Interface mutations in a nanobody against a Pirellulaceae zinc-responsive transcriptional regulator

The starting design was a nanobody modelled with CDR2 and CDR3 against a largely helical face of a zinc-responsive transcriptional regulator from Pirellulaceae. All structures and outcomes here were computed predictions, not measurements, and real binding may differ.

Target sequence: MSVDERQAKPRFIDMLRVGEAADFLGVCKETLRNWDRSGKLVPKRNPVTGYRYYKQEDLERFFKKVVEERGDA

Starting nanobody: QVQLQESGGGLVQPGGSLRLSCTASESISYLPAMGWYRQISGKERELVARIANVDPDPDYSDSVKGRFTITRDNTKNTVYLQMNSLKRGDTAVYYCNAQSLSRSIYRKIWGQGTQVTVSS

The predicted pose of the binder on its target:
């Protein structure tokens, strides 16, 4: 088994499905579905597969925005 | 790298309470999430409770809802798990977990684990 398998996901994940995005943010999938419905955080569609996905950079931007608005930073 | 230090485990009777603490070596305001997992002997590690910075409502496993409460104190860089109405089935090693994002590198960081034993 390669040492490269021990720790990290690839550094640049282009597309995260709903379950992966939920794990990234630390929320359950139902939370993401609610945010999709309300327009708070909306996924894109993969043009080849049709599946919903999120870009990691959009999740990072969302996270930073929420933290800044809360004033914890 | 973020380091996690757990405390508060121990031996308790059924119906009793314990409070676990997990202190991070860096500000938890910049961590996407922190939480607790447990490993019951002979089983896979499972989520117990998780709180995300982007969502103030914690995520609990069904087996602990109404009995356990996770809270976050950003000023102390600490996450707590209040465990009430403990049952023998809650006996496990409890692990603190943090999700870290540094320079677009996402990682899960784990504590060493603390034993909780519920026994009469």

Numbering is sequential along each chain. In CDR2, Val54 sat in a hydrophobic patch of target Leu25, Trp35, Phe62, Phe63 and Val66, while CDR3 covered target Phe24. Binder Arg50 and Lys108 both formed salt bridges with target Asp23. Each candidate was made from the best design so far, termed the template.

1. Arg50, which paired with target Asp23 and hydrogen-bonded to the Gly26 and Val27 backbone, was mutated to Asp, and Asp59, grazing target Cys28, to Ser. Predicted binding dropped, and no reliable pose emerged. An acid facing target Asp23 probably replaced attraction with repulsion.

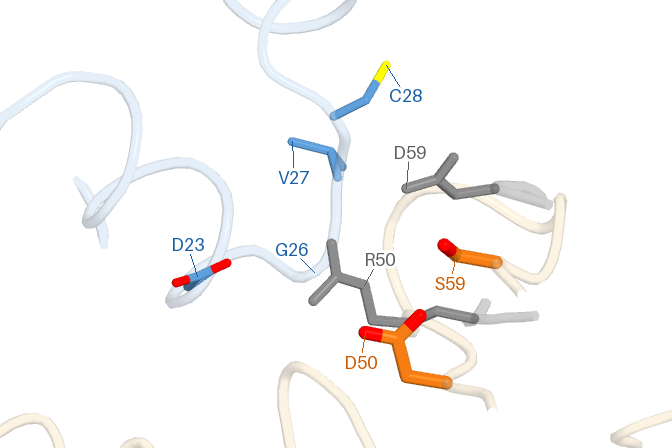
Arg50 to Asp and Asp59 to Ser (old side chains gray, new orange) near target Asp23, Gly26 and Cys28 (blue). Only one of the repeated predictions is pictured each time, with dashes for its possible hydrogen bonds; the text goes by what most predictions agree on, which may be fewer bonds.

2. Asp55, against target Val27 and Trp35, was mutated to Leu, and Ser104, hydrogen-bonded to target Gln56 and Glu60, to His. On this prediction, binding would be about the same, and the template was kept. Leu55 retained the packing and added a backbone hydrogen bond to target Arg70, perhaps offset by lost bonds at binder positions 50, 53 and 104.

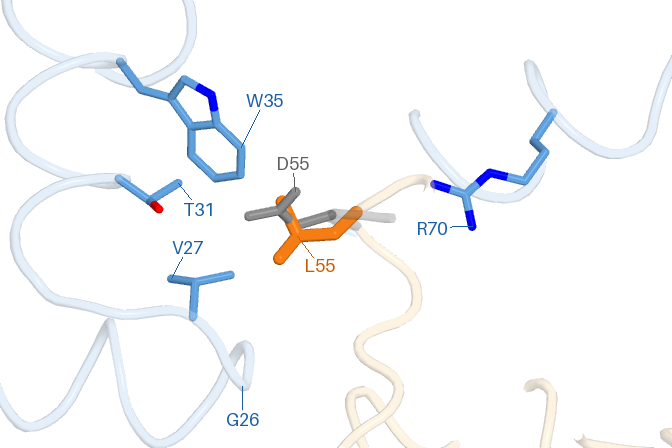
Asp55 to Leu near target Val27, Trp35 and Arg70.

3. This candidate combined Pro56 to Asp, at a position without steady contact, and Leu101 to Arg, against target Phe24 and Glu60. Computed affinity was lowered, with no dependable placement. A charged side chain may suit the target's Phe24 ring poorly, even with an acid nearby.

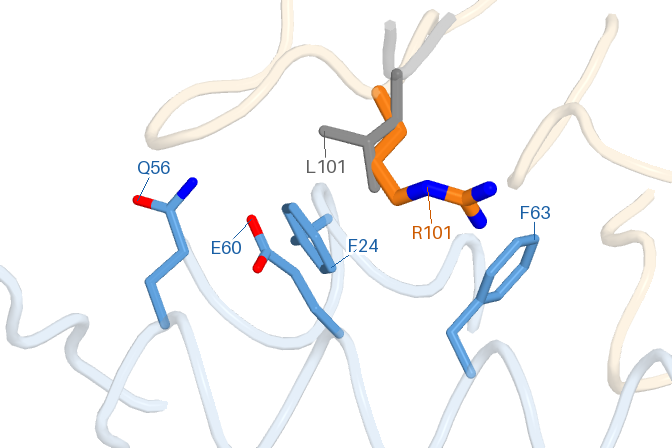
Leu101 to Arg near target Phe24 and Glu60.

4. Asn53, touching target Phe63 and hydrogen-bonded to Arg70, was mutated to Gln, and Asp59, grazing target Cys28, to Asn. Predicted binding rose, and this became the template. Gln53 kept the same partners and Asn59 had no steady one, so the contacts did not explain the gain.

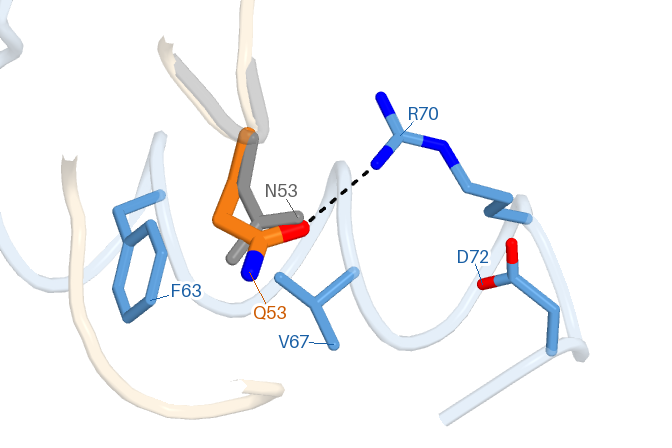
Asn53 to Gln near target Phe63 and Arg70.

5. Gln53, contacting target Phe63 and Arg70, was returned to Asn, and Leu101, against target Phe24 and Glu60, was mutated to Ile. As modelled, binding would be weaker, and the pose was uncertain. The shorter amide may have reached its partners less easily, although neither mutation was isolated.

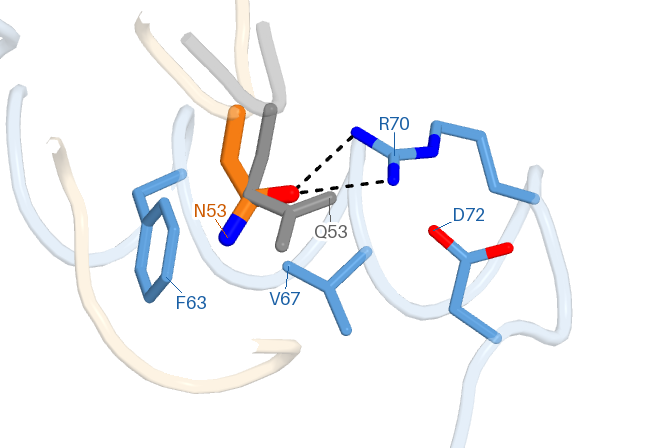
Gln53 to Asn near target Phe63 and Arg70.

6. Ala52 to Arg altered the contact with target Gly26, and Val54 to Gly that with the hydrophobic patch. Expected affinity was greatly lowered, and no trustworthy pose was found. Glycine presumably left the patch unfilled, while arginine may have crowded the target loop.

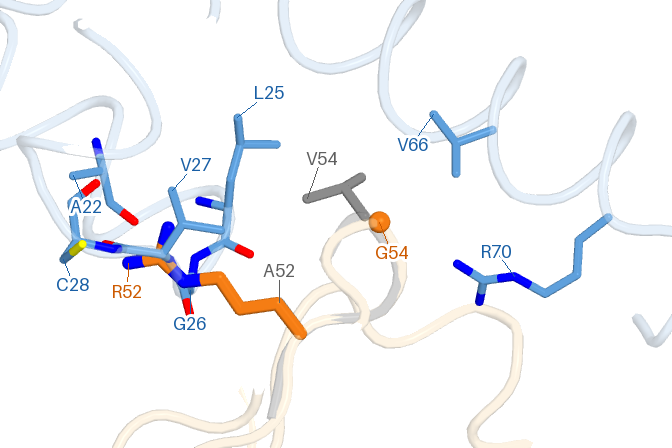
Val54 to Gly and Ala52 to Arg, on the template's pose, near target Leu25, Gly26 and Val66.

7. Tyr30, grazing target Phe63, was mutated to Ser; Tyr106, on target Asp23 and Phe24, to Leu; and Lys108, paired with target Asp23, to His. Predicted binding rose, and all three were carried forward. Leu106 lay against target Asp23 and Phe24, while His108 had no steady partner. The pose shifted, bringing binder Pro32 onto target Phe24 and Leu25, which may have outweighed the lost salt bridge.

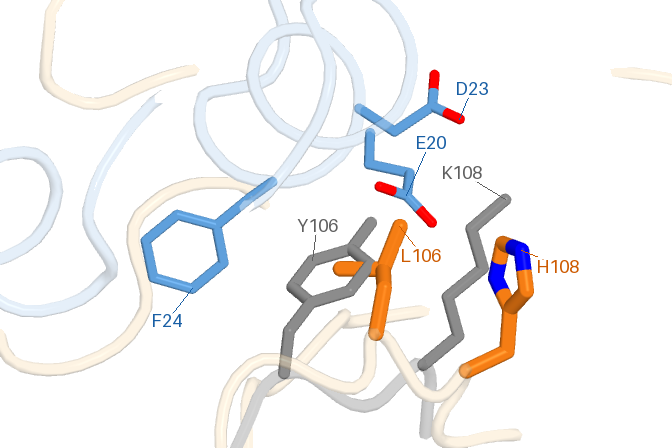
Tyr106 to Leu and Lys108 to His near target Asp23 and Phe24, with the old binder on the new pose.

8. Leu101, on target Leu16, Phe24 and Gln56, was mutated to Gly; Ser102, grazing target Gln56, to Tyr; and Ser104, hydrogen-bonded to target Asp14 and Gln56, to Asn. On this prediction, binding would be much weaker. The binder could not be placed reliably, plausibly because the leucine's packing was gone.

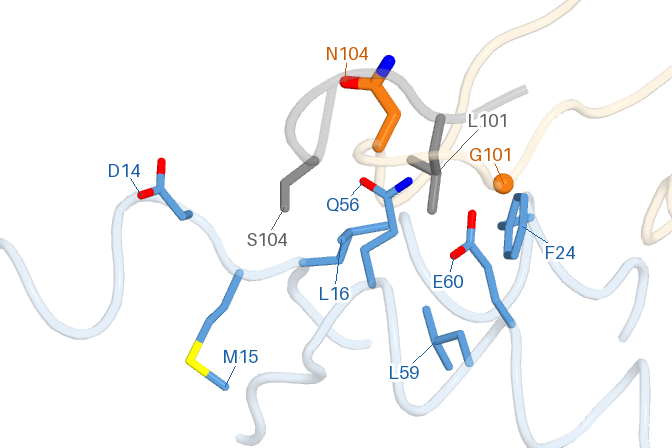
Ser104 to Asn and Leu101 to Gly, on the template's pose, near target Asp14, Phe24 and Gln56.

9. Gln53 to Asn, at target Phe63, Val67 and Arg70, was combined with Leu106 to Tyr, at target Asp23 and Phe24. Computed affinity was sharply lowered, and the pose was unresolved. Shorter reach at position 53 or extra bulk at 106 could have contributed.

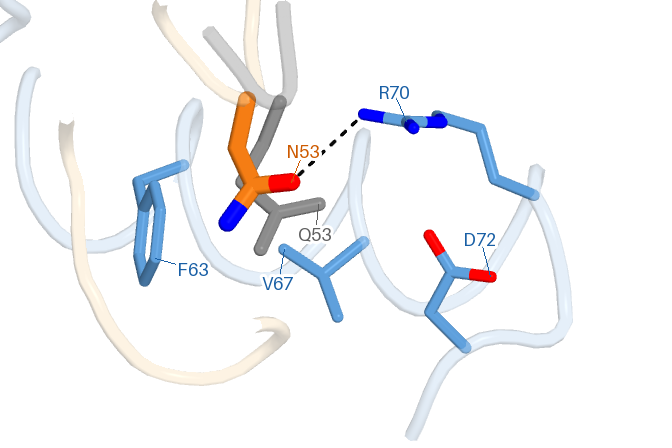
Gln53 to Asn near target Phe63, Val67 and Arg70.

10. Ala33, skimming target Phe24 through Gly26, was mutated to Leu; Ala52, on target Gly26, to Pro; and Leu101, on target Leu16, Phe24 and Gln56, to Tyr. Predicted binding dropped. Leu33 met target Gly26 and Tyr101 reached target Glu20 and Asp23, but the pose shifted and Val54 lost target Trp35 and Phe62, probably a poor exchange.

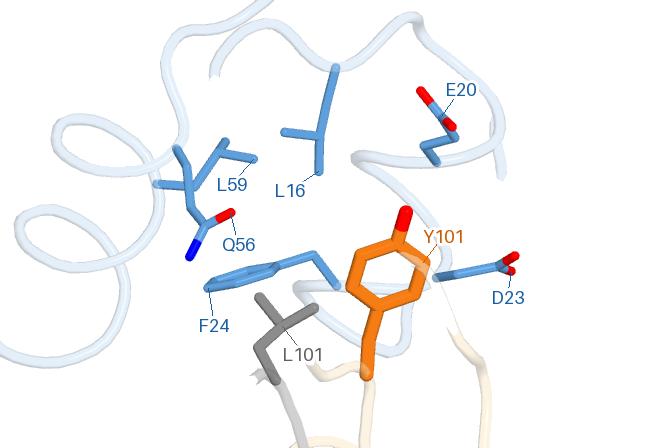
Leu101 to Tyr near target Leu16, Glu20, Asp23 and Phe24.

11. Ser30, grazing target Phe63, was mutated to Thr, and Leu101, on target Leu16, Phe24 and Gln56, to Phe. As modelled, binding would be far weaker, with no settled pose. A rigid ring may fit position 101 less well than a branched aliphatic chain.

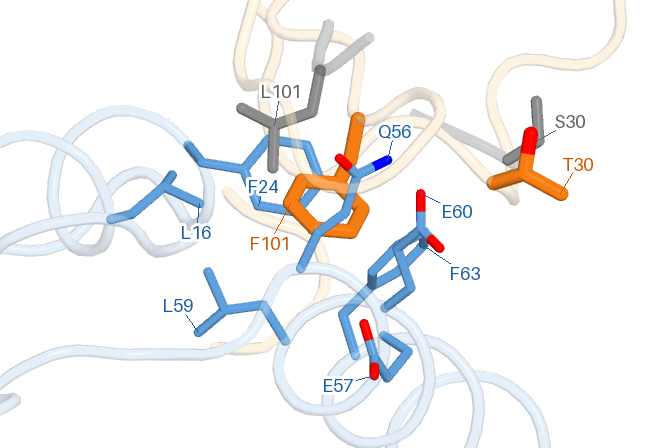
Leu101 to Phe and Ser30 to Thr, on the template's pose, near target Leu16, Phe24 and Phe63.

12. Ala52 to His, against target Gly26, was combined with Val54 to Tyr, in the hydrophobic patch. Expected affinity was greatly lowered, and placement was unreliable. Both sites were probably too tight for aromatic rings.

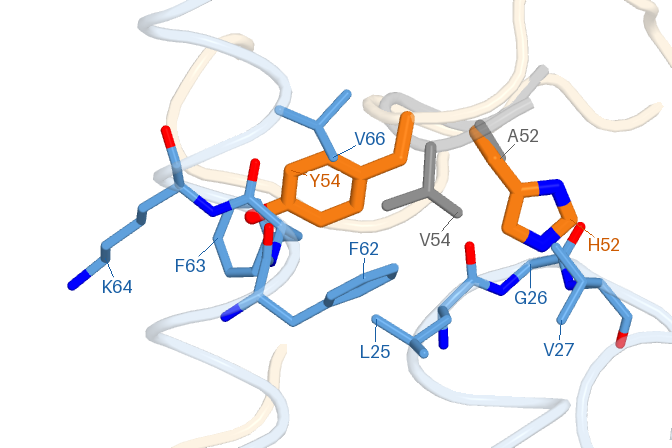
Val54 to Tyr and Ala52 to His, on the template's pose, near target Gly26, Phe62 and Phe63.

13. Ala33, skimming target Phe24 through Gly26, was mutated to Leu, and Leu106, on target Asp23 and Phe24, to Phe. Predicted binding dropped steeply, leaving no credible pose. Leu33, shared with candidate 10, may have crowded the target backbone.

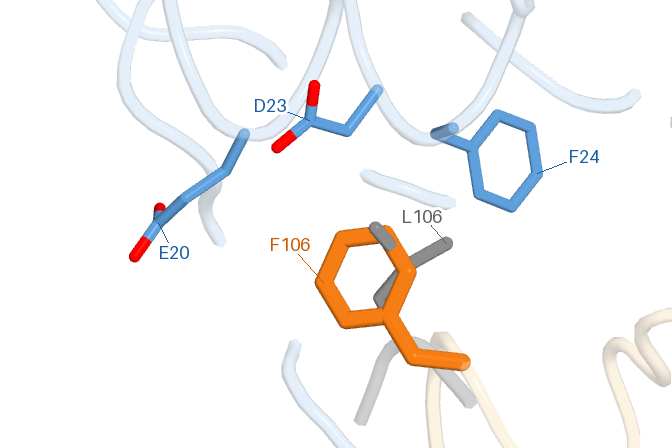
Leu106 to Phe near target Glu20, Asp23 and Phe24.

14. Ser30, grazing target Phe63, was mutated to Val; Ala33, skimming target Phe24 through Gly26, to Thr; and Gln53, on target Phe63, Val67 and Arg70, to Asp. On this prediction, binding would be weaker. Thr33 gained hydrogen bonds to the target backbone, but Asp53 lost target Phe63 and the side-chain bond to Arg70, suggesting that reach mattered more than complementary charge.

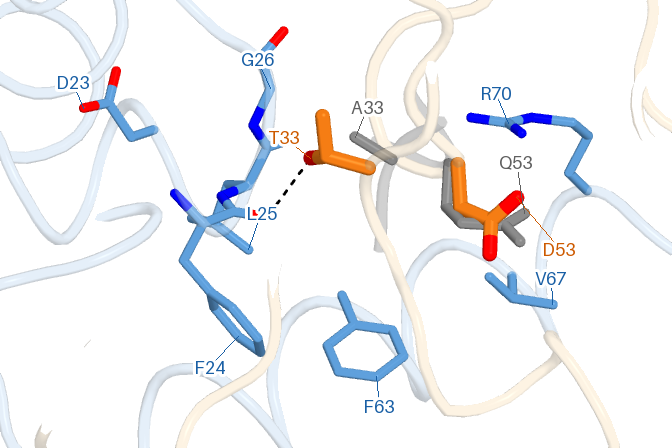
Gln53 to Asp and Ala33 to Thr near target Gly26, Phe63 and Arg70.

15. Leu101 to Ile, at target Leu16, Phe24 and Gln56, was combined with His108 to Lys, at a position without steady contact. Computed affinity was raised, and this became the template. Neither position changed partners, leaving the cause unclear. Elsewhere, binder Gln99 gained packing against target Phe24 and binder Arg72 no longer lay near target Arg70, possibly easing repulsion, although Gln53 and Val54 each lost a contact.

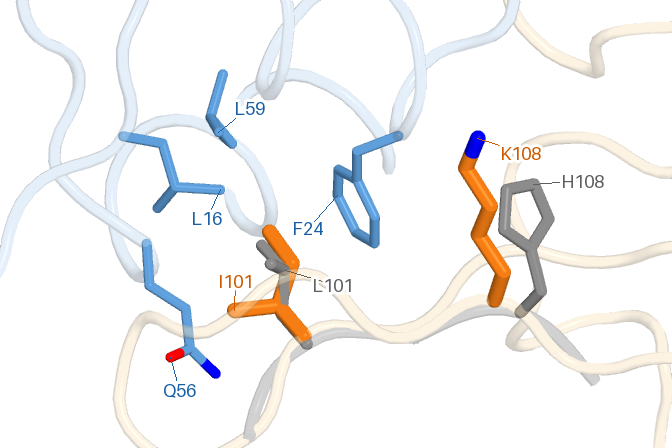
Leu101 to Ile and His108 to Lys, with target Leu16, Phe24 and Gln56.

16. Gln53, on target Phe63, Val67 and Arg70, was mutated to Asn, and Leu106, on target Glu20, Asp23 and Phe24, to Tyr. Predicted binding dropped sharply, without a reliable pose. Asn53 was also present in candidates 5 and 9, which pointed to the shorter amide without isolating it.

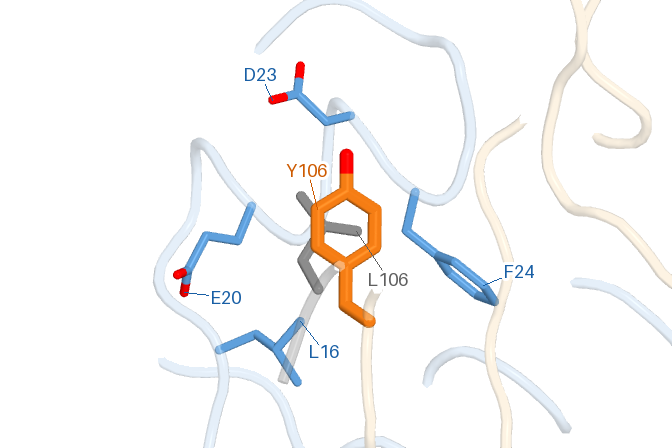
Leu106 to Tyr, on the template's pose, near target Glu20, Asp23 and Phe24.

17. Pro32 in CDR1, on target Phe24, Leu25 and Phe63, was mutated to Leu, and Leu106, on target Glu20, Asp23 and Phe24, to Tyr. As modelled, binding would be stronger, and both were kept. Leu32 spanned target Phe24 and Phe63, and Tyr106 rested on Phe24. Binder Arg50 regained its salt bridge, and Val54 regained target Leu25 and Phe62, suggesting better seating of CDR2. Tyr106 was thus acceptable alongside Leu32 and Gln53.

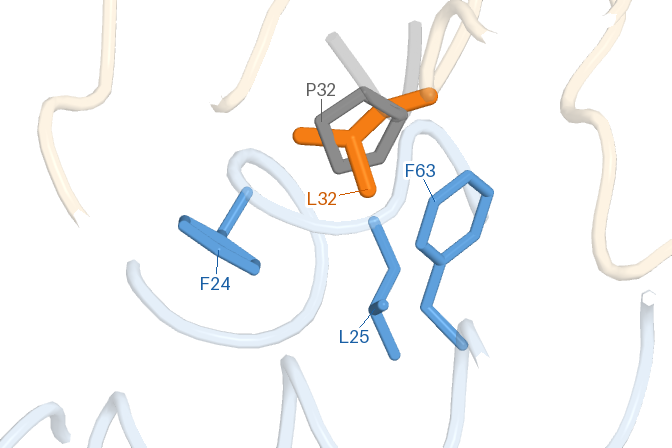
Pro32 to Leu near target Phe24, Leu25 and Phe63.

Candidate 17 was the best overall and was predicted to bind far better than the starting design, with moderate confidence in its interface. Its net mutations were Tyr30 to Ser, Pro32 to Leu, Asn53 to Gln, Asp59 to Asn and Leu101 to Ile.

Final nanobody: QVQLQESGGGLVQPGGSLRLSCTASESISSLLAMGWYRQISGKERELVARIAQVDPDPNYSDSVKGRFTITRDNTKNTVYLQMNSLKRGDTAVYYCNAQSISRSIYRKIWGQGTQVTVSS

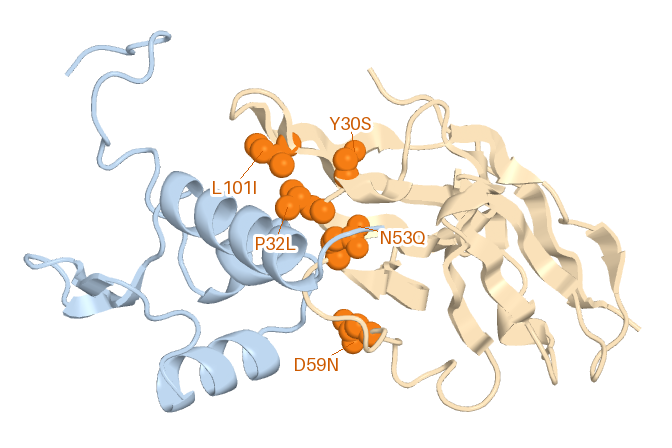
The final complex, with the target pale blue, the binder pale orange and side chains differing from the start as orange spheres.

Because mutations were always combined, preferences at single positions remain inferences. The predictions favored medium-sized aliphatic side chains on the target's hydrophobic surface: Val54 in the patch around Trp35 and Phe62, and Leu32 and Ile101 against Phe24 and Phe63. They also favored Gln53 reaching target Phe63 and Arg70, small residues at binder positions 33 and 52 beside target Gly26, and Leu or Tyr at 106, depending on context. Target Asp23 was best served by positive charge from Arg50 and, less consistently, Lys108. Disfavored candidates carried an acid at 50, Asn or Asp at 53, larger residues at 33 or 52, glycine or aromatics at 54 or 101, or arginine at 101.